# Side chains at the interface of a minibinder and a RelE/ParE family toxin

The starting design was an 83-residue minibinder set against a type II toxin-antitoxin system RelE/ParE family toxin from Actinomadura. Nothing here was measured: the complexes were predicted, and each effect on binding was inferred from a computed assessment of the interface.

Target sequence: MGGGGPTGGDVPRGGHALPARGNRVKIEWSPAAKRSAARFMRDQDGMCRLVAAIDRLADDPRPPDAFIRGEYHRLRIGPYRVMYLIQDQLITIDHVDRIADQGE

Starting binder: ENKILTYKMSKKEFPKTFKRLLELADKKDDKPANELISRITLGDGLKEDKDGNIIIEIEISDEEIVKKGVEKFNKIYEEVKKE

Predicted starting complex, target first:
């Protein structure tokens, strides 16, 4: 068993009448994403919205408001930008940025 | 067999709890904490109940890494509530 391998993303379904949560794409956070998001947790309401938006990606990996450049997807949540990658049944959150409000 | 653990916590408590889980997974390279981060969902999005709490759900399994992750989450959550 390798760390960060597909062990958690390869769970077979126990049948076709399972709860809807069995169809979700797995979310994984890169080290950079963990560090960047942790810096922003003082914005409690913004971070709740951010995590909720990332959670929705598990049900809809390619929402219409996501910007696509090459292999990266970018989702805007208020002042935050989430960069992520999609590989079959895995979404990797690459990093989270906050756009400065220009000191205004 | 998968189960769902449900937590109620305020919008102040959740970011603090999640931040500590992120820091544990990153700074300490804690694999159980990292595994749990991928399993946390916001049940009804950000719908607050009458007391201002949101619903956090965690999908768990019998895997040891998941059990250990839940233990770390619970410890952090309890610490945050004491603040």
């Amino acid at each position: 068993m390798g760390g960060g391998g597909p062990t958690g993303g390869d769970v077979p379904r126990g049948g076709h009448a399972l709860p809807a949560r069995g169809n979700r794409v797995k979310i994984e956070w890169s080290p950079a994403a963990k560090r960047s998001a942790a810096r922003f947790m003082r914005d409690q309401d913004g971070m709740c919205r951010l995590v909720a938006a990332i959670d929705r990606l598990a049900d809809d990996p390619r929402p219409p408001d996501a910007f696509i450049r090459g292999e990266y997807h970018r989702l805007r949540i208020g002042p935050y930008r989430v960069m992520y990658l999609i590989q079959d049944q895995l979404i990797t959150i690459d990093h989270v940025d906050r756009i400065a409000d220009q000191g205004e | 067999e998968n189960k769902i653990l449900t937590y109620k916590m305020s919008k102040k408590e959740f970011p603090k709890t999640f931040k500590r889980l992120l820091e544990l997974a990153d700074k300490k390279d804690d694999k159980p904490a990292n595994e749990l981060i991928s399993r946390i969902t916001l049940g009804d999005g950000l719908k607050e109940d009458k007391d201002g709490n949101i619903i956090i759900e965690i999908e768990i399994s019998d895997e040891e890494i998941v059990k250990k992750g839940v233990e770390k989450f619970n410890k952090i959550y309890e610490e945050v509530k004491k603040e």

The binder engaged the toxin through two helices and a loop. In helix 1, Phe14, Pro15, Phe18, Lys19 and Leu22 covered a largely nonpolar target surface that included Trp29, Ala38, Met41, Cys48 and Val51. On either side, the binder's Lys11 and Asp26 formed salt bridges with target Asp45 and Arg35, respectively. From helix 2, Ile37 rested on target Trp29 and Leu42 on Val51 and Ala52, while Leu46 in the following loop lay over target Cys48, Arg49 and Ala52.

Each variant was made from the incumbent, the best design up to that point, and compared with it. Mutations always refer to binder residues.

## Helix 1 and its surroundings

Gly43→Ser was predicted to be tolerated, ranking about level with the starting design, which remained the incumbent. Neither glycine nor serine at this loop position kept a steady contact with the target, so the added hydroxyl apparently had no partner.

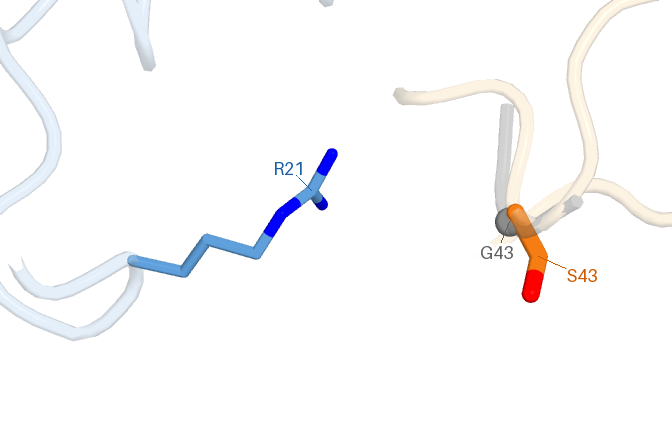
Gly43→Ser near target Arg21, with the old side chain in gray, the new one in orange and target residues in blue, as in all the close-ups. In every panel, a dashed line is a polar contact in that particular model; only those that persist from model to model count as bonds in the text.

Pro15→Val ranked higher and became the incumbent. Proline had touched target Gln44 and Cys48, whereas valine lay against Gln44 and Met41. Valine supplies a branched nonpolar group and restores the backbone NH that proline lacks, so both side-chain fit and a more regular helix may have helped. The gain came even though the binder's Glu48 now sat near the similarly charged target Asp45.

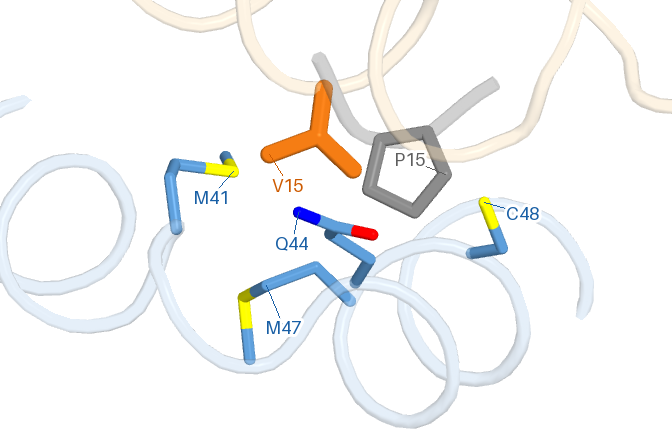
Pro15→Val with target Met41, Gln44, Met47 and Cys48.

Lys12→Glu + Asp26→Pro was predicted to be severely damaging and was discarded. Lys12 had leaned on target Gln44, and Asp26 had touched target Lys34 and paired with Arg35. The variant could not be placed reliably on the toxin. Proline cannot form a salt bridge and tends to disturb helices, but the charge reversal at position 12 may also have contributed.

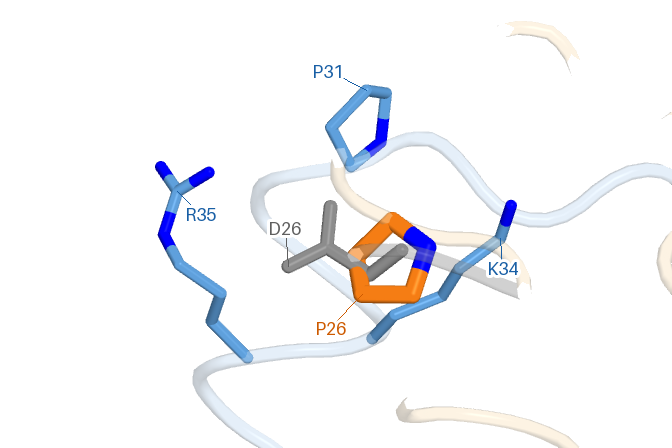
Asp26→Pro with target Pro31, Lys34 and Arg35.

Thr17→Ala left the ranking essentially unchanged and was not retained. Although it belonged to helix 1, this position made no consistent contact with the toxin as either residue.

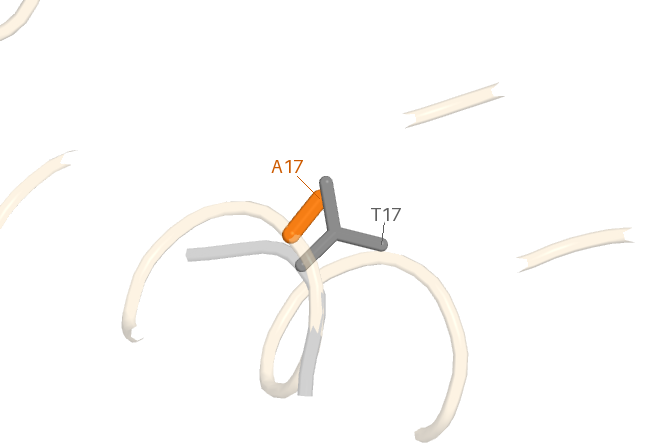
Thr17→Ala, with no target residue close enough to be drawn.

Phe18→Gln + Lys19→Arg + Leu22→Phe was much less likely to bind, by the model, and was set aside. Phe18 had spanned target Trp29, Met41 and Val51, Lys19 had covered Ala38 and Met41, and Leu22 had met Trp29 and Lys34. No dependable binding arrangement emerged. A polar amide and a bulkier ring in the middle of this nonpolar face were plausible causes, though the three effects could not be separated.

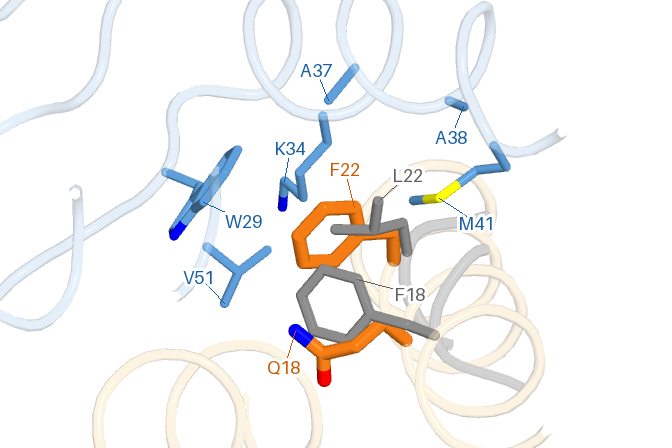
Leu22→Phe and Phe18→Gln with target Trp29, Lys34, Ala37, Ala38, Met41 and Val51.

## The margins of the helical face

Lys12→His + Asn34→Tyr + Glu59→Trp ranked lower and was dropped. In the incumbent, Lys12 touched target Gln44, Asn34 of helix 2 hydrogen-bonded to target Lys34, and Glu59 in a strand grazed target Arg21. The binder adopted a different pose in which none of the new aromatic side chains held a steady contact. The loss could not be traced to any one of them.

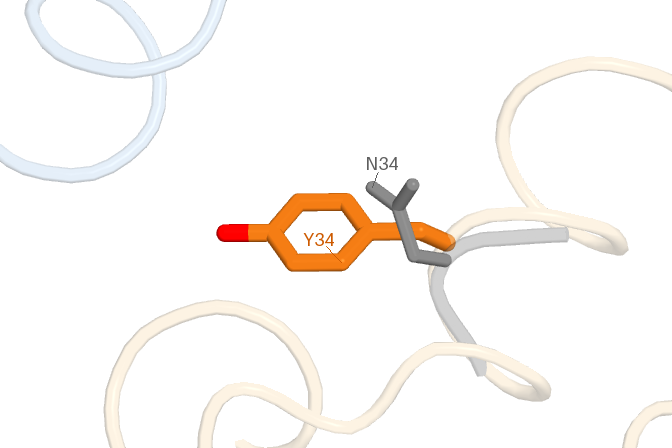
Asn34→Tyr, with the old binder overlaid on the new pose and no target residue near enough to be drawn.

Ile37→Leu + Leu46→Tyr was tolerated in the prediction, with no clear gain, so the incumbent stood. Leu37 kept isoleucine's contact with target Trp29 and also reached Lys34. Tyr46 stayed on target Cys48 and Arg49, gave up Ala52 and formed a hydrogen bond to Asp45. New contacts alone evidently did not guarantee a better interface.

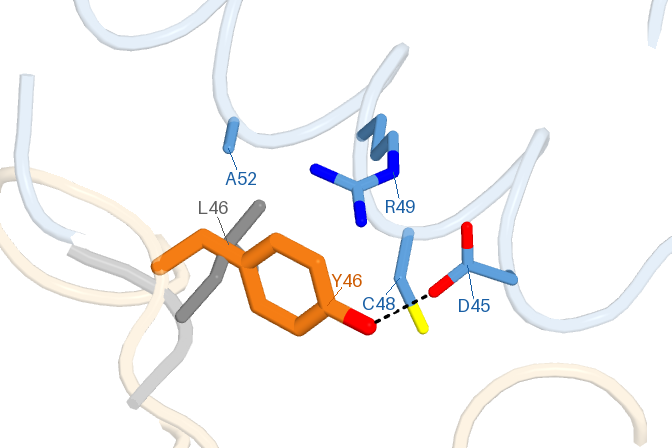
Leu46→Tyr with target Asp45, Cys48, Arg49 and Ala52, the old binder overlaid on the new pose.

Lys12→Phe + Asp26→Thr ranked far lower and was rejected. With the residues that had engaged target Gln44, Lys34 and Arg35 replaced, the model found no convincing placement. Threonine, like proline, lacks the charge needed to pair with Arg35. That suggested a role for the salt bridge, but Lys12 had changed on both occasions.

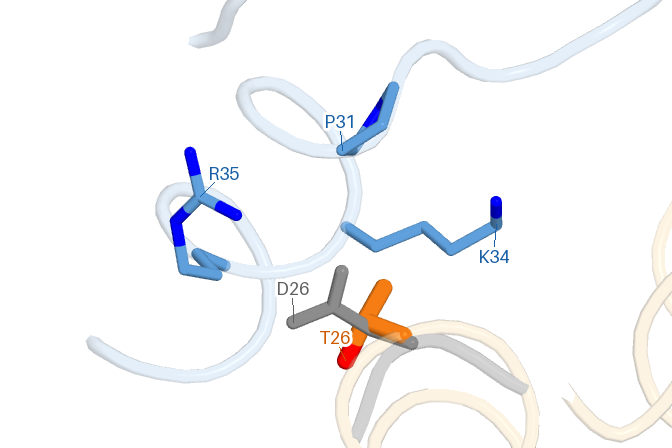
Asp26→Thr with target Pro31, Lys34 and Arg35, the variant overlaid on the earlier design's pose.

Glu1→Leu + Phe14→Gln + Leu22→Phe was predicted to be highly damaging and went no further. Position 1 had no steady contact before or after. Phe14 had covered target Cys48 and Val51, and Leu22 had met Trp29 and Lys34, but the binder now sat elsewhere. Gln14 hydrogen-bonded to the backbone of target Glu71, and Phe22 lay among target Tyr72, Met83, Asp94 and His95. The altered helix probably no longer matched its original site.

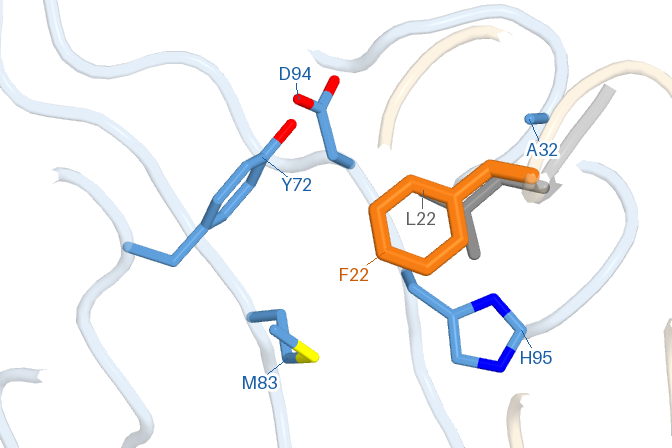
Leu22→Phe with target Ala32, Tyr72, Met83, Asp94 and His95, the old binder overlaid on the new pose.

Lys11→Tyr + Ala25→Asp + Leu46→Ile fell far below the incumbent and was not kept. Lys11 had paired with target Asp45 and touched Cys48, Ala25 had sat against target Lys34, and Leu46 had covered target Cys48, Arg49 and Ala52. The variant's position on the toxin was too uncertain to assign contacts. Removing the charge opposite Asp45 was one possible cause among the three changes.

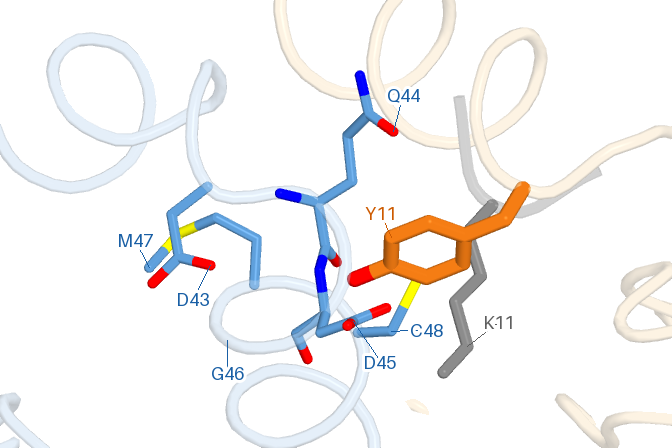
Lys11→Tyr with target residues Asp43 through Cys48, the variant overlaid on the earlier design's pose.

## Helix 2, its loop and the neighboring nonpolar patch

Leu42→Ser was predicted to be strongly advantageous and became the incumbent. Leucine, at the end of helix 2, had rested on target Cys48, Val51 and Ala52. With serine the pose shifted, and the residue's backbone hydrogen-bonded to target Arg24. The binder's Ser38 gained a hydrogen bond to the backbone of target Ile27, its Gly43 backbone bonded to target Asp55, and its Thr41 moved from Asp55 onto Trp29. The binder's Phe14 and Leu46 both lost touch with target Cys48.

Giving up a hydrophobic contact is often costly. Here the smaller side chain seemed to let helix 2 settle against the target's strand, where polar partners were available.

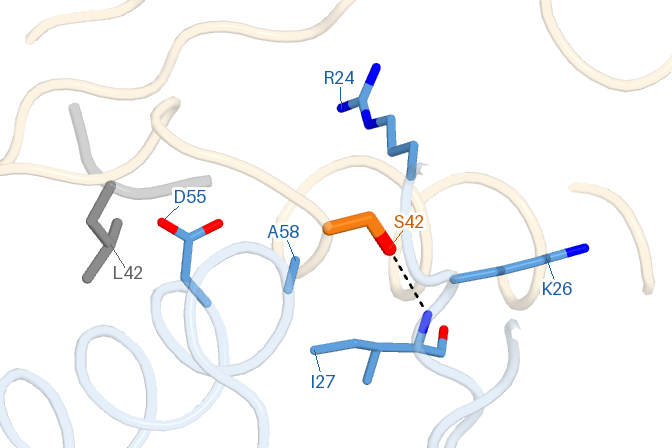
Leu42→Ser with target Arg24, Lys26, Ile27, Asp55 and Ala58, the old binder overlaid on the new pose.

Leu22→Asn ranked far lower and was discarded. In the shifted pose, leucine nestled among target Trp29, Lys34, Ala37 and Ala38; with asparagine, no trustworthy complex was predicted. The two residues are similar in size, but burying an amide without hydrogen-bond partners is costly. This single mutation pointed to a need for nonpolar character at position 22.

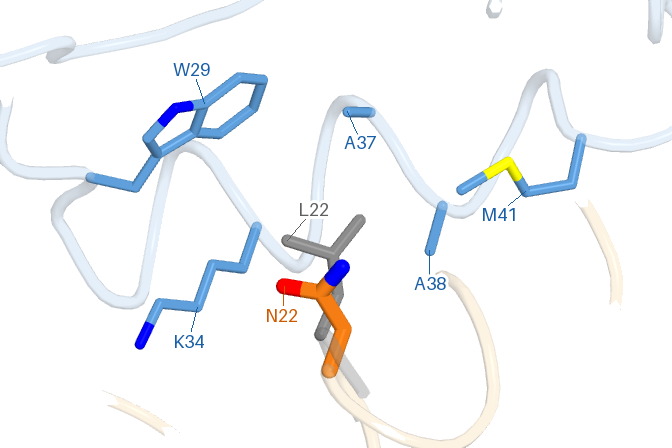
Leu22→Asn with target Trp29, Lys34, Ala37, Ala38 and Met41.

Asp44→Gly + Leu46→Met was more likely to bind, by the model, and took over as the incumbent. The binder's Asp44 had been close to target Asp59, a pairing of like charges. Glycine removed that charge and formed a backbone hydrogen bond to target Asp55. Met46 kept leucine's contacts with target Val51, Ala52 and Asp55 and added its own backbone bond to Asp55. The binder's Phe14 also regained target Cys48, and its Ser42 touched target Ile27. Reduced repulsion and a better-fitting loop were both reasonable explanations, but neither mutation was tested alone.

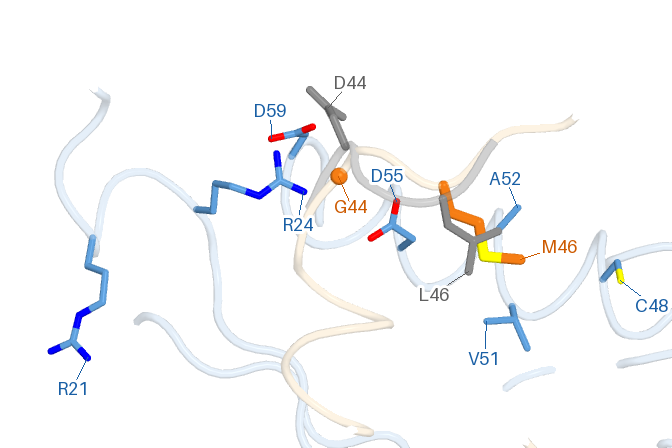
Leu46→Met and Asp44→Gly with target Arg21, Arg24, Cys48, Val51, Ala52, Asp55 and Asp59.

## Along helix 1

Lys11→Glu was predicted to be very damaging and was rejected. Glutamate still touched target Cys48, but the salt bridge to target Asp45 gave way to two neighboring negative charges. Elsewhere, the binder's Ala25 lost target Lys34, while its Ser42 gained a hydrogen bond to the backbone of target Ile27. Together with the earlier Tyr11 variant, this suggested that the site preferred a positive charge.

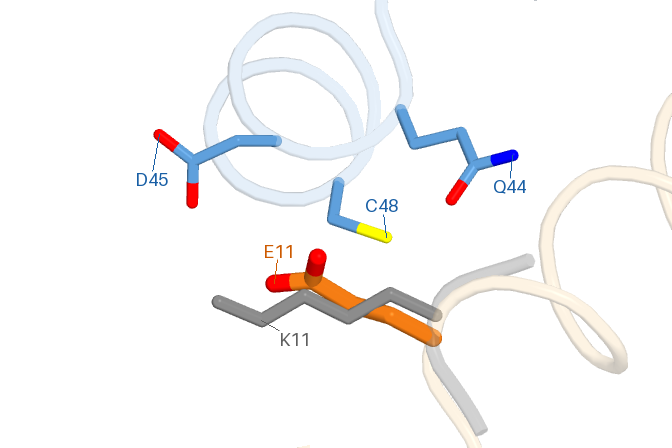
Lys11→Glu with target Gln44, Asp45 and Cys48.

Lys12→Leu + Phe14→Trp ranked far below the incumbent, which stayed in place. Both new residues kept the old partners: target Gln44 for position 12, and Cys48 and Val51 for position 14. The losses lay farther away, where the binder's Phe18, Ala25 and Met46 parted from target Trp29, Lys34 and Ala52, respectively. The larger ring may have nudged the binder out of position, although the loss of Lys12 could also have mattered.

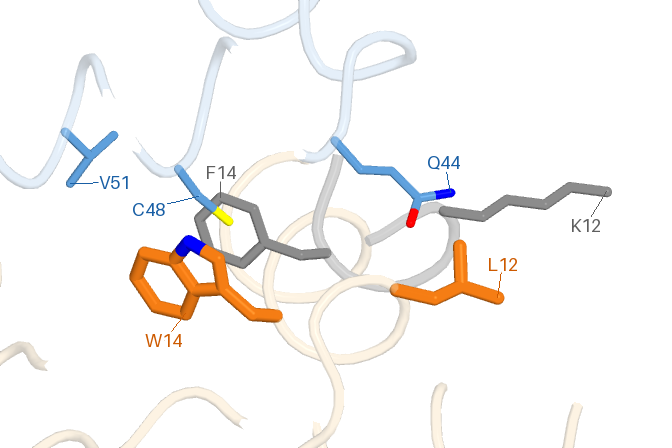
Phe14→Trp and Lys12→Leu with target Gln44, Cys48 and Val51.

Leu22→Gln + Gly45→Ser made binding much less likely in the model and was dropped. Of leucine's partners, target Trp29, Lys34, Ala37 and Ala38, glutamine kept only Lys34. Ser45 preserved the loop's backbone hydrogen bond to target Asp55 and added a side-chain bond. The binder's Glu35 formed a salt bridge with target Lys26, while its Phe14 lost target Cys48. Given the Asn22 result, the polar residue at position 22 was the likelier cause.

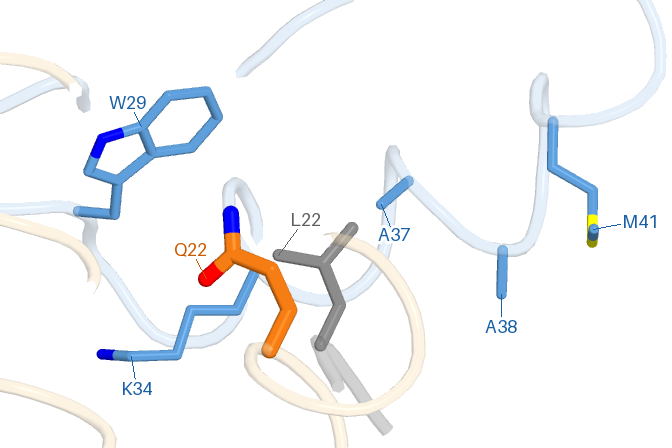
Leu22→Gln with target Trp29, Lys34, Ala37, Ala38 and Met41.

Phe18→Trp ranked much lower and was not carried forward. Tryptophan touched the same target residues, Trp29, Met41 and Val51, but the binder's Leu22 came away from target Ala37 and Ala38, and its Met46 no longer rested against target Asp55. The bigger ring probably acted as a wedge, keeping its own contacts at its neighbors' expense.

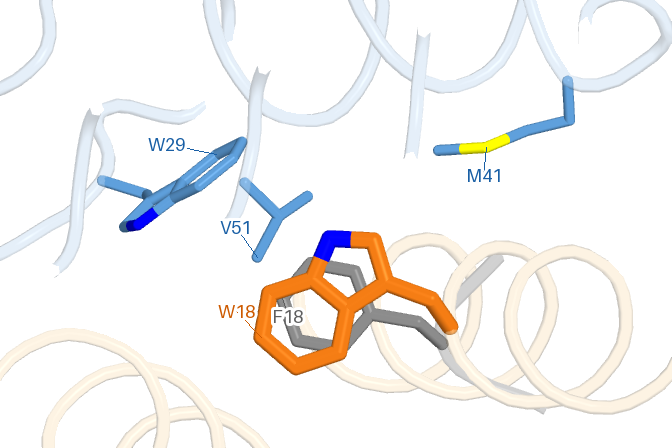
Phe18→Trp with target Trp29, Met41 and Val51, the old binder overlaid on the new pose.

## The rim and the loops

Asn2→Ile was predicted to be tolerated but offered no advantage, leaving the incumbent unchanged. Asparagine had made no steady contact, and isoleucine only brushed target Arg21, apparently too lightly to matter.

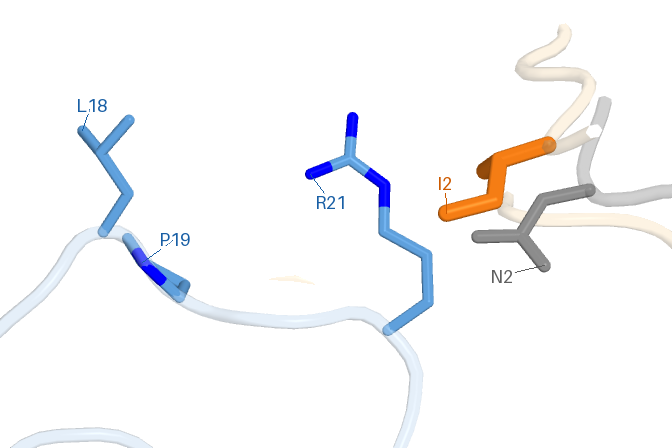
Asn2→Ile with target Leu18, Pro19 and Arg21.

Ala25→Gly + Asp30→Ser + Gly43→Ser ranked higher and replaced the incumbent. Where Ala25 had leaned on target Lys34, Gly25 formed a backbone hydrogen bond to it, though the binder's Asp26 lost its contact with that lysine. Position 30 had no steady contact in either form. Ser43 kept glycine's backbone bond to target Asp55, added a side-chain bond to it, and reached target Arg24 through its backbone. The binder's Ser42 also bonded to the backbone of target Ile27.

Gly43→Ser had made no difference in the starting design, before the loop had moved against Asp55. Its new contacts suggested that the value of a mutation can depend on the pose, although the gain belonged to the three changes together.

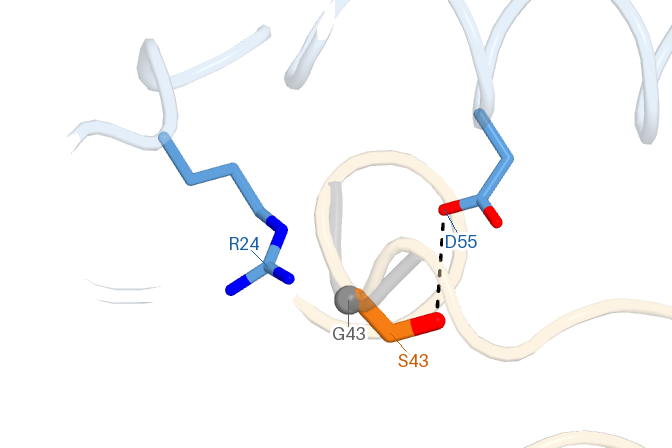
Gly43→Ser with target Arg24 and Asp55.

## The complete interface

This last incumbent was the best design overall. It carried Pro15→Val + Ala25→Gly + Asp30→Ser + Leu42→Ser + Gly43→Ser + Asp44→Gly + Leu46→Met, ranked far above the start and had a confidently predicted interface.

Final binder: ENKILTYKMSKKEFVKTFKRLLELGDKKDSKPANELISRITSSGGMKEDKDGNIIIEIEISDEEIVKKGVEKFNKIYEEVKKE

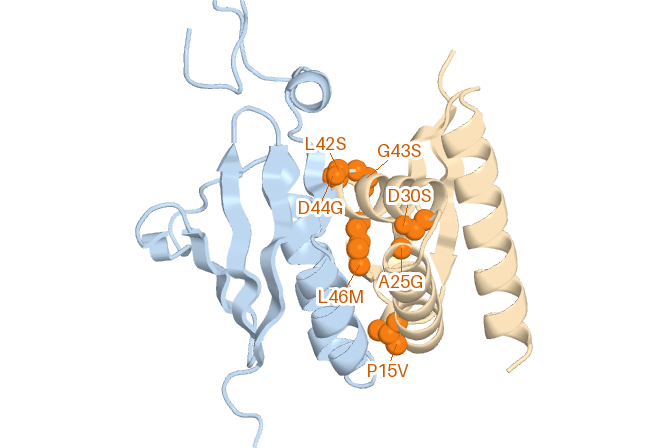
The final complex, with the target in pale blue, the binder in pale orange and the side chains that differ from the start as orange spheres.

The predictions favored a closely fitted nonpolar face on helix 1. The binder's Phe14, Val15, Phe18 and Leu22 covered the target surface formed by Trp29, Ala37, Ala38, Met41, Cys48 and Val51, supported by the binder's Ile37 and Met46. Size mattered as well as chemistry: single mutations argued against tryptophan at 18 and a polar amide at 22. Variants with glutamine at 14 or 18, tryptophan at 14 or phenylalanine at 22 also ranked far lower, though always alongside other changes.

At the ends of that face, the model favored complementary charges, most clearly lysine at 11 opposite target Asp45, where an acid was best avoided. Aspartate at 26 opposite target Arg35 and lysine at 12 beside target Gln44 also appeared worth keeping, though neither was tested alone.

At the end of helix 2, the predictions favored small residues, above all serine in place of leucine at 42. Serines at 42 and 43, glycines at 44 and 45 and the backbone of Met46 gathered hydrogen bonds around target Asp55, with the serines also reaching target Arg24 and Ser42 bonding to target Ile27. The preferred design avoided both bulk at 42 and an acidic side chain at 44, near target Asp59.